Side-chain substitutions in a minibinder against a Globicatella chorismate mutase domain protein

A surface that mixes exposed hydrocarbon with charged groups poses two problems at once: a binder has to cover the nonpolar side chains closely while offering the polar ones partners worth the loss of water. The site on the chorismate mutase domain-containing protein from Globicatella was of this kind, with isoleucine, leucine and methionine lying among acidic and basic residues. All structures and binding effects described here were computed rather than measured, and may be mistaken.

Target sequence: MLGQQRAKIDQIDTQLVKLFEERMKVVEEIIDIKIGLNMDILDSSRESKVIETAVSRLENPELASETREFFTELMSISRNYQAKIRQNKLN

Starting sequence of the 76-residue minibinder: SKDEIADGIEESMLSGVNELEKNGGLSKKQLVTAKRIIKSSVKDVKEAKSEEEYRAHMKALESFAEAIRQAQAALQ

Modelled complex:
């Protein structure tokens, strides 16, 4: 029983990694332009919209708190990655 | 119309990034990426399903346009 559930989670995690990599490629393209145009990394109004859009897409509203937490952390990771790229290119 | 406003902003932004690349403010690779993002941002405005969504996308598009204008001014 648990073996089937573990296999299902493994399959889901594989897709999550793929989507995360795709998302981070887009983040890299965005920071490249922001560097070229001397734009700020943080856009707090957009981050709030991303979080609420993600919550609005839920079919199970009981996951709203978990979804906000997940996307909050995801955007923090993305900001840190953008800062790393900016620092490397300025050096 | 809303579509016409978005098209006008797009035309101005595309012209601005072309000028930046010509004058050394953007590389050719950055220009290709910038045009892709501009077109995607305009598409978001045109496909908005509500007034709230439209305003959010339009605010983002106008902010991007302003960054382009400021970058152009910095080269003058």

In the starting model, the binder met the target mainly through its second and third helices. From helix 2, Gln30 hydrogen-bonded to the backbone of target Asp32 and lay against target Ile33, Thr33 rested on target Glu29 and Ile33, and Ile37 contacted target Ile30. From helix 3, Phe64 covered target Ile33, Leu37 and Met39, and Ala67 also met Met39. Leu26, in a binder loop, sat against target Gly36. All substitutions were in the binder, and each trial was built on and compared with the running best, initially the starting design.

1. Asp3Ser left predicted binding about the same. Neither the aspartate nor the serine at this helix 1 position made a lasting contact with the target, so removing the charge presumably altered little at the interface. The starting design was retained.

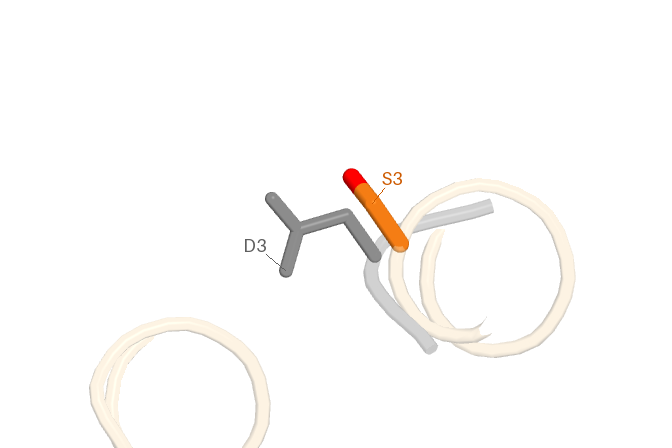
Asp3Ser, with no target residue near enough to draw; close-ups show the old side chain in gray, the new one in orange and target residues in blue. Only one of the repeated predictions is pictured each time, with dashes for its possible hydrogen bonds; a bond that most other predictions lack is treated as absent in the text.

2. Ala34Trp was predicted to weaken binding. The alanine, on helix 2, had only grazed target Ile33, and the tryptophan variant could not be placed reliably on the target. A light contact need not imply spare room, and the indole was probably too large for the space. The substitution was not kept.

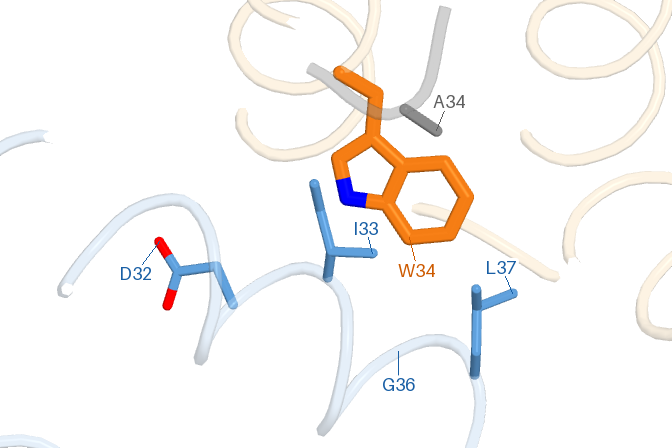
Ala34Trp beside target Asp32, Ile33, Gly36 and Leu37.

3. With Glu53Tyr/Phe64Val, both in helix 3, the modelled interaction got weaker. Binder Glu53 had been in marginal contact with target Lys49, whereas Phe64 had spanned target Ile33, Leu37 and Met39. The variant had no dependable binding geometry and was dropped. Valine's shorter reach across that nonpolar patch was a plausible cause, although its effect could not be separated from that of the tyrosine.

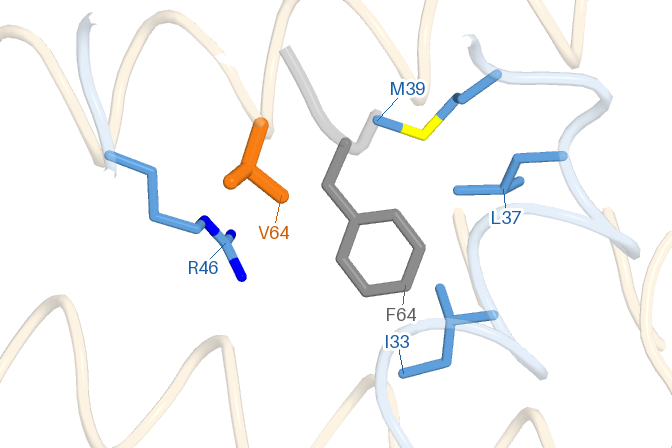
Phe64Val with target Ile33, Leu37, Met39 and Arg46.

4. Phe64Tyr/Ala67Ser ranked worse than the running best. Both original helix 3 residues had leaned on target Met39, and each replacement added a hydroxyl group. Burying hydroxyls without hydrogen-bond partners is costly, which may explain the result, but the variant's position on the target was uncertain and neither substitution was tried alone. Neither was carried forward.

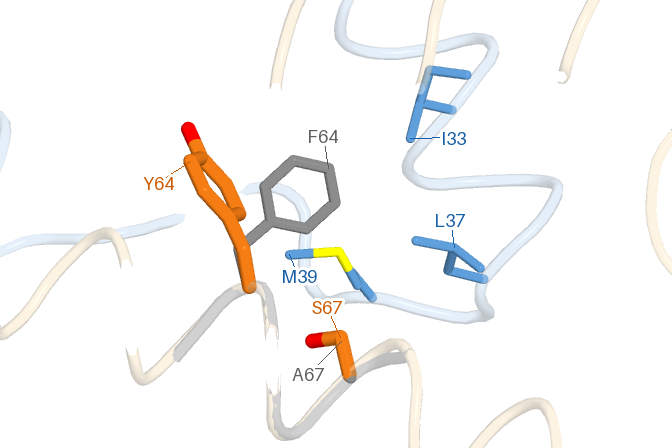
Phe64Tyr/Ala67Ser laid onto the earlier design's pose, with target Ile33, Leu37 and Met39.

5. The Ala34Tyr variant was expected to be a weaker binder. As with tryptophan, an aromatic ring in place of the methyl group near target Ile33 left the complex without a well-defined arrangement. The two results together suggested limited room at this point on helix 2, and alanine stayed.

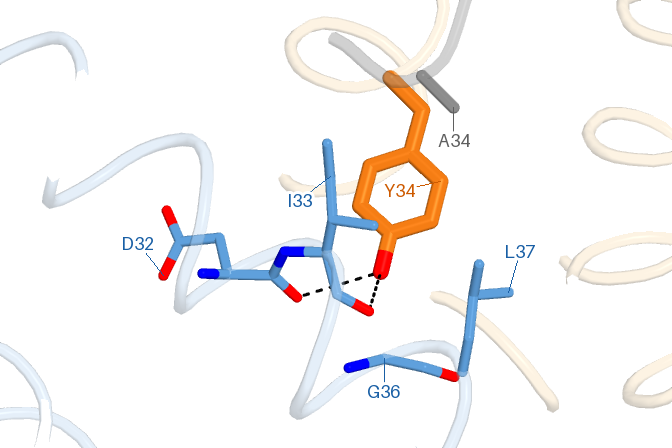
Ala34Tyr beside target Asp32, Ile33, Gly36 and Leu37.

6. Thr33Ala made no appreciable difference to the ranking. The binder's threonine had rested against target Glu29 and Ile33, while alanine kept only a glancing contact with Ile33. This helix 2 side chain therefore seemed to contribute little despite lying in the interface. The starting design remained the running best.

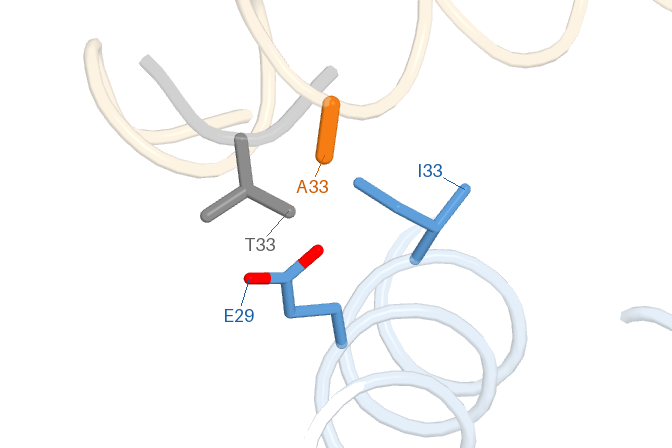
Thr33Ala opposite target Glu29 and Ile33.

7. Ala60Ser was predicted to strengthen binding. Alanine at this helix 3 position had made no persistent contact, but serine formed a hydrogen bond to Asp43 in a target loop. Binder His57 also came to lie against target Lys49. The chemical change matched Ala67Ser in trial 4, but here the hydroxyl faced a carboxylate, a good acceptor that probably repaid the cost of shedding water. This variant became the running best.

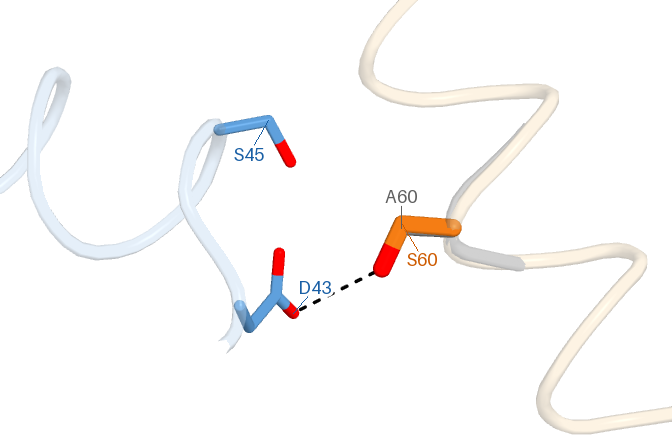
Ala60Ser with target Asp43 and Ser45, the old binder laid onto the new pose.

8. Leu26Arg ranked far worse. In the running best, this loop leucine only brushed target Leu37, and with arginine no trustworthy placement emerged. So light a contact did not readily explain so large a loss, though a long, charged side chain may have been poorly tolerated at the edge of the nonpolar patch. Leucine was kept.

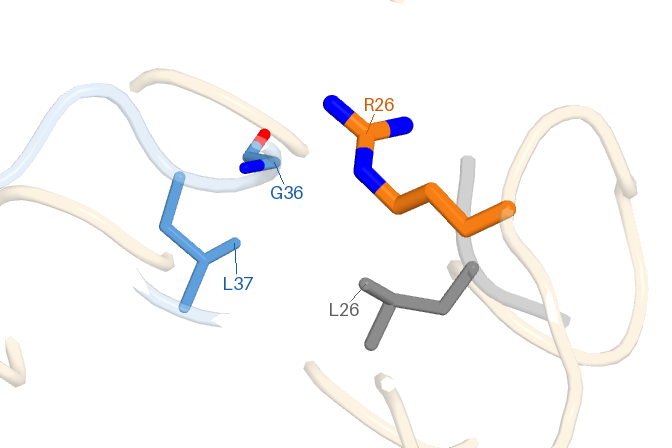
Leu26Arg laid onto the earlier design's pose, near target Gly36 and Leu37.

9. Leu20Lys was predicted to diminish binding. The helix 1 leucine had made a faint contact with target Leu37, and lysine made no consistent contact at all. Leucine may also have helped hold the binder's own helices together, although the target contacts could not establish this. The running best was unchanged.

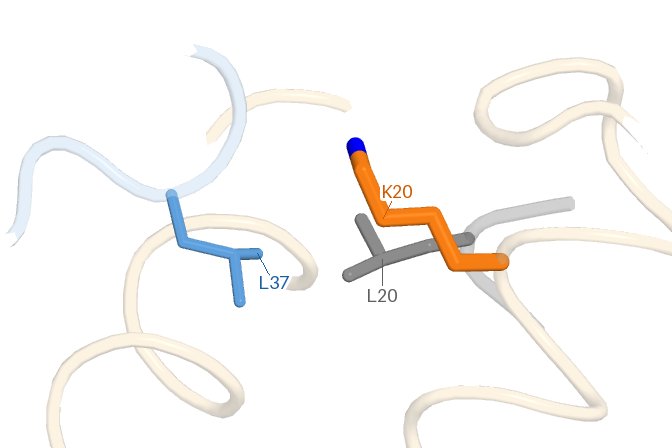
Leu20Lys near target Leu37.

10. With Phe64Asp, the modelled interaction got much weaker. The phenyl ring had lain across target Leu37 and Met39, and the aspartate variant could not be positioned with confidence. The likely penalty was twofold: nonpolar cover was lost, and a charge was set against side chains unable to solvate it. This single substitution, which was discarded, supported the suspicion that replacing Phe64 had contributed to the results of trials 3 and 4.

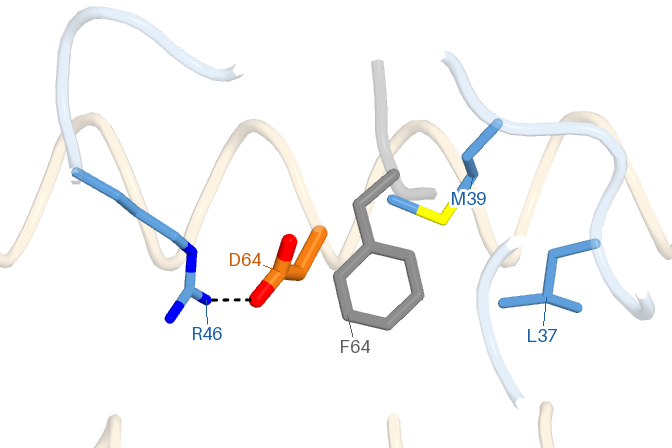
Phe64Asp with target Leu37, Met39 and Arg46.

11. Gln30Lys/Asp44Glu, both in helix 2, was expected to give a weaker binder. Binder Gln30 had hydrogen-bonded to target Asp32 and lain against Asp32 and Ile33, while binder Asp44 had formed salt bridges with target Arg46 and Lys49. Both replacements carried charges complementary to those partners, yet the variant found no reliable fit. Side-chain length and shape may thus have mattered as well as charge, but the loss could not be assigned to either position. The pair was set aside.

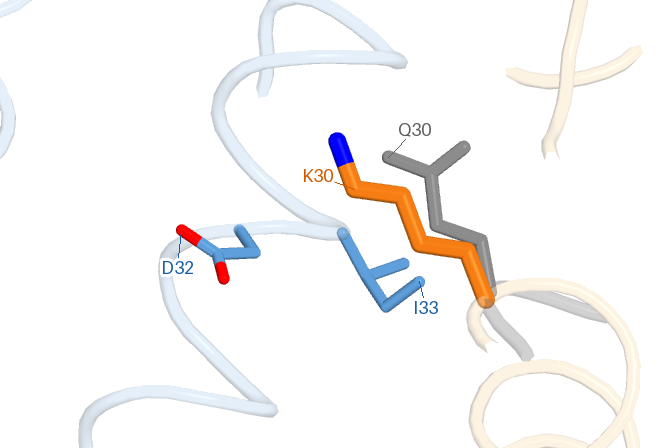
Gln30Lys opposite target Asp32 and Ile33.

12. Asp44Ala was predicted to weaken binding. Alanine lost the salt bridges to target Arg46 and Lys49 and made no stable contact in their place. Elsewhere, contacts seen in the starting model returned: binder Leu26 with target Gly36, binder Gln30 with the backbone of target Asp32, and binder Phe64 with target Ile33. These apparently did not make up for the missing charge pairing, and Asp44 was retained.

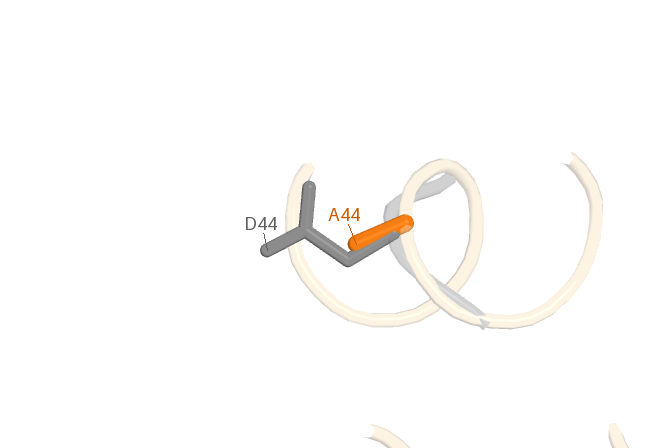
Asp44Ala, the old binder laid onto the new pose, with no target residue near enough to draw.

13. Ile37Leu/His57Leu ranked better than the running best. On helix 2, Ile37 had contacted target Ile30 and Ile33, whereas leucine met only Ile33. On helix 3, His57 had lain against target Ser45 and Lys49, whereas leucine scarcely reached Ser45. Contacts thinned at both positions and so did not explain the gain, nor could this trial alone divide the credit. Both substitutions were carried forward alongside Ser60.

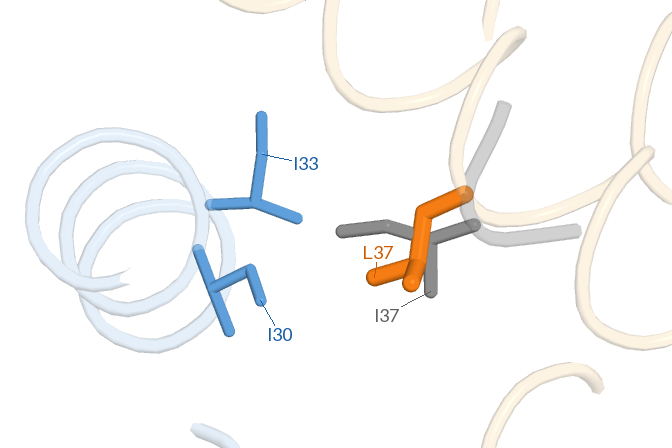
Ile37Leu opposite target Ile30 and Ile33.

14. Leu57His, which restored the histidine, was predicted to boost binding greatly. Where leucine had only skimmed target Ser45, the imidazole rested against it and formed a hydrogen bond. Binder Asp44 and Glu47 each gained a salt bridge with target Lys49, while one between binder Arg36 and target Glu29 was lost. Histidine seemed better suited to this polar part of the site. The variant became the running best, and because it differed from the trial 7 design only by Ile37Leu, it also indicated that leucine at position 37 had been the helpful substitution in trial 13.

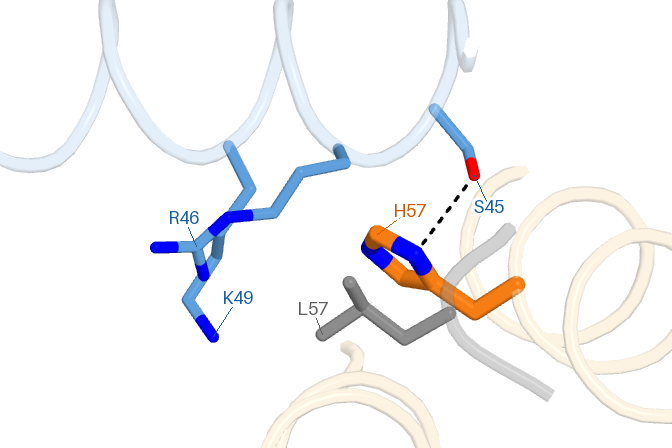
Leu57His with target Ser45, Arg46 and Lys49.

15. Ala34Asn made the modelled interaction far weaker. The binder's alanine now sat directly against target Ile33, and the asparagine variant had no clearly defined orientation on the target. A larger, polar amide probably fitted poorly against that hydrocarbon. As in the aromatic trials at this position, added bulk was disfavored, and alanine was kept.

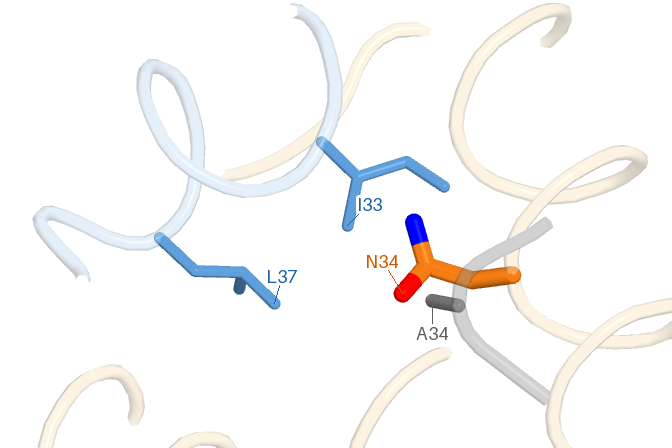
Ala34Asn beside target Ile33 and Leu37.

16. The Leu37Val variant was expected to be a much weaker binder. In the running best, the binder's leucine reached both target Ile30 and Ile33, while valine made only slight contact with Ile30. Binder Arg36 regained its salt bridge with target Glu29, and binder Phe64 its contact with target Leu37, without offsetting the loss. Valine is shorter than leucine and, like isoleucine, branches next to the backbone, so leucine's advantage over both may have reflected its shape and its greater preference for helices. Leucine was retained.

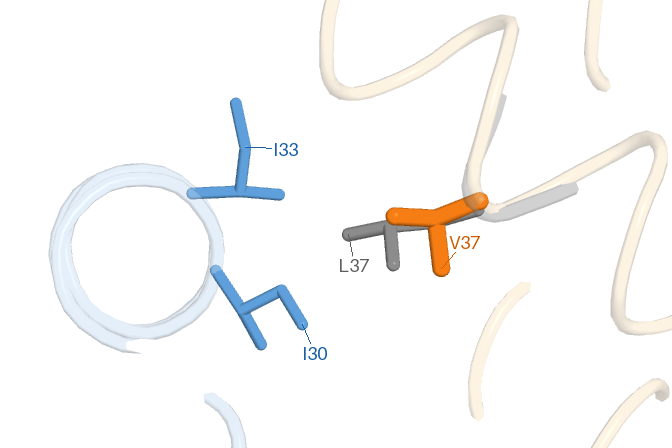
Leu37Val opposite target Ile30 and Ile33.

The best design overall was that of trial 14, which differed from the start by Ile37Leu/Ala60Ser. It ranked far better than the starting design, and its interface was predicted with confidence.

Final sequence: SKDEIADGIEESMLSGVNELEKNGGLSKKQLVTAKRLIKSSVKDVKEAKSEEEYRAHMKSLESFAEAIRQAQAALQ

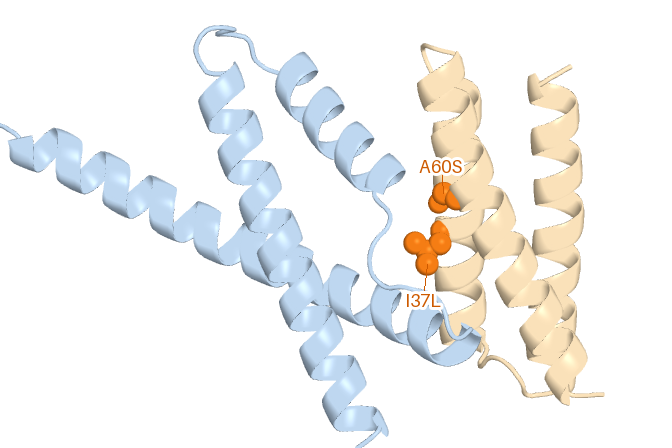
The whole final complex, with the target in pale blue, the binder in pale orange and the side chains changed by Ile37Leu/Ala60Ser as orange spheres.

On the nonpolar part of the site, the predictions favored closely fitted hydrocarbon: leucine at binder position 37 against target Ile30 and Ile33, a small alanine at 34 against target Ile33, and phenylalanine at 64, accompanied by Ala67, over target Met39. On the polar part, they favored serine at binder position 60 to hydrogen-bond with target Asp43, histidine at 57 for target Ser45, and aspartate at 44 to pair with target Arg46 and Lys49. Binder Gln30 and Glu47 added polar contacts with target Asp32 and Lys49, respectively, although neither was tested alone.

The changes to avoid, by the same predictions, were larger side chains at binder position 34, valine at 37, a charge in place of Phe64, Leu20 or Leu26, and removal of the polar groups at 44 and 57. Serine at position 3 and alanine at 33 were tolerated without benefit. The models preferred a binder that covered the target's nonpolar patch without crowding it and placed its polar groups where the target offered them a partner.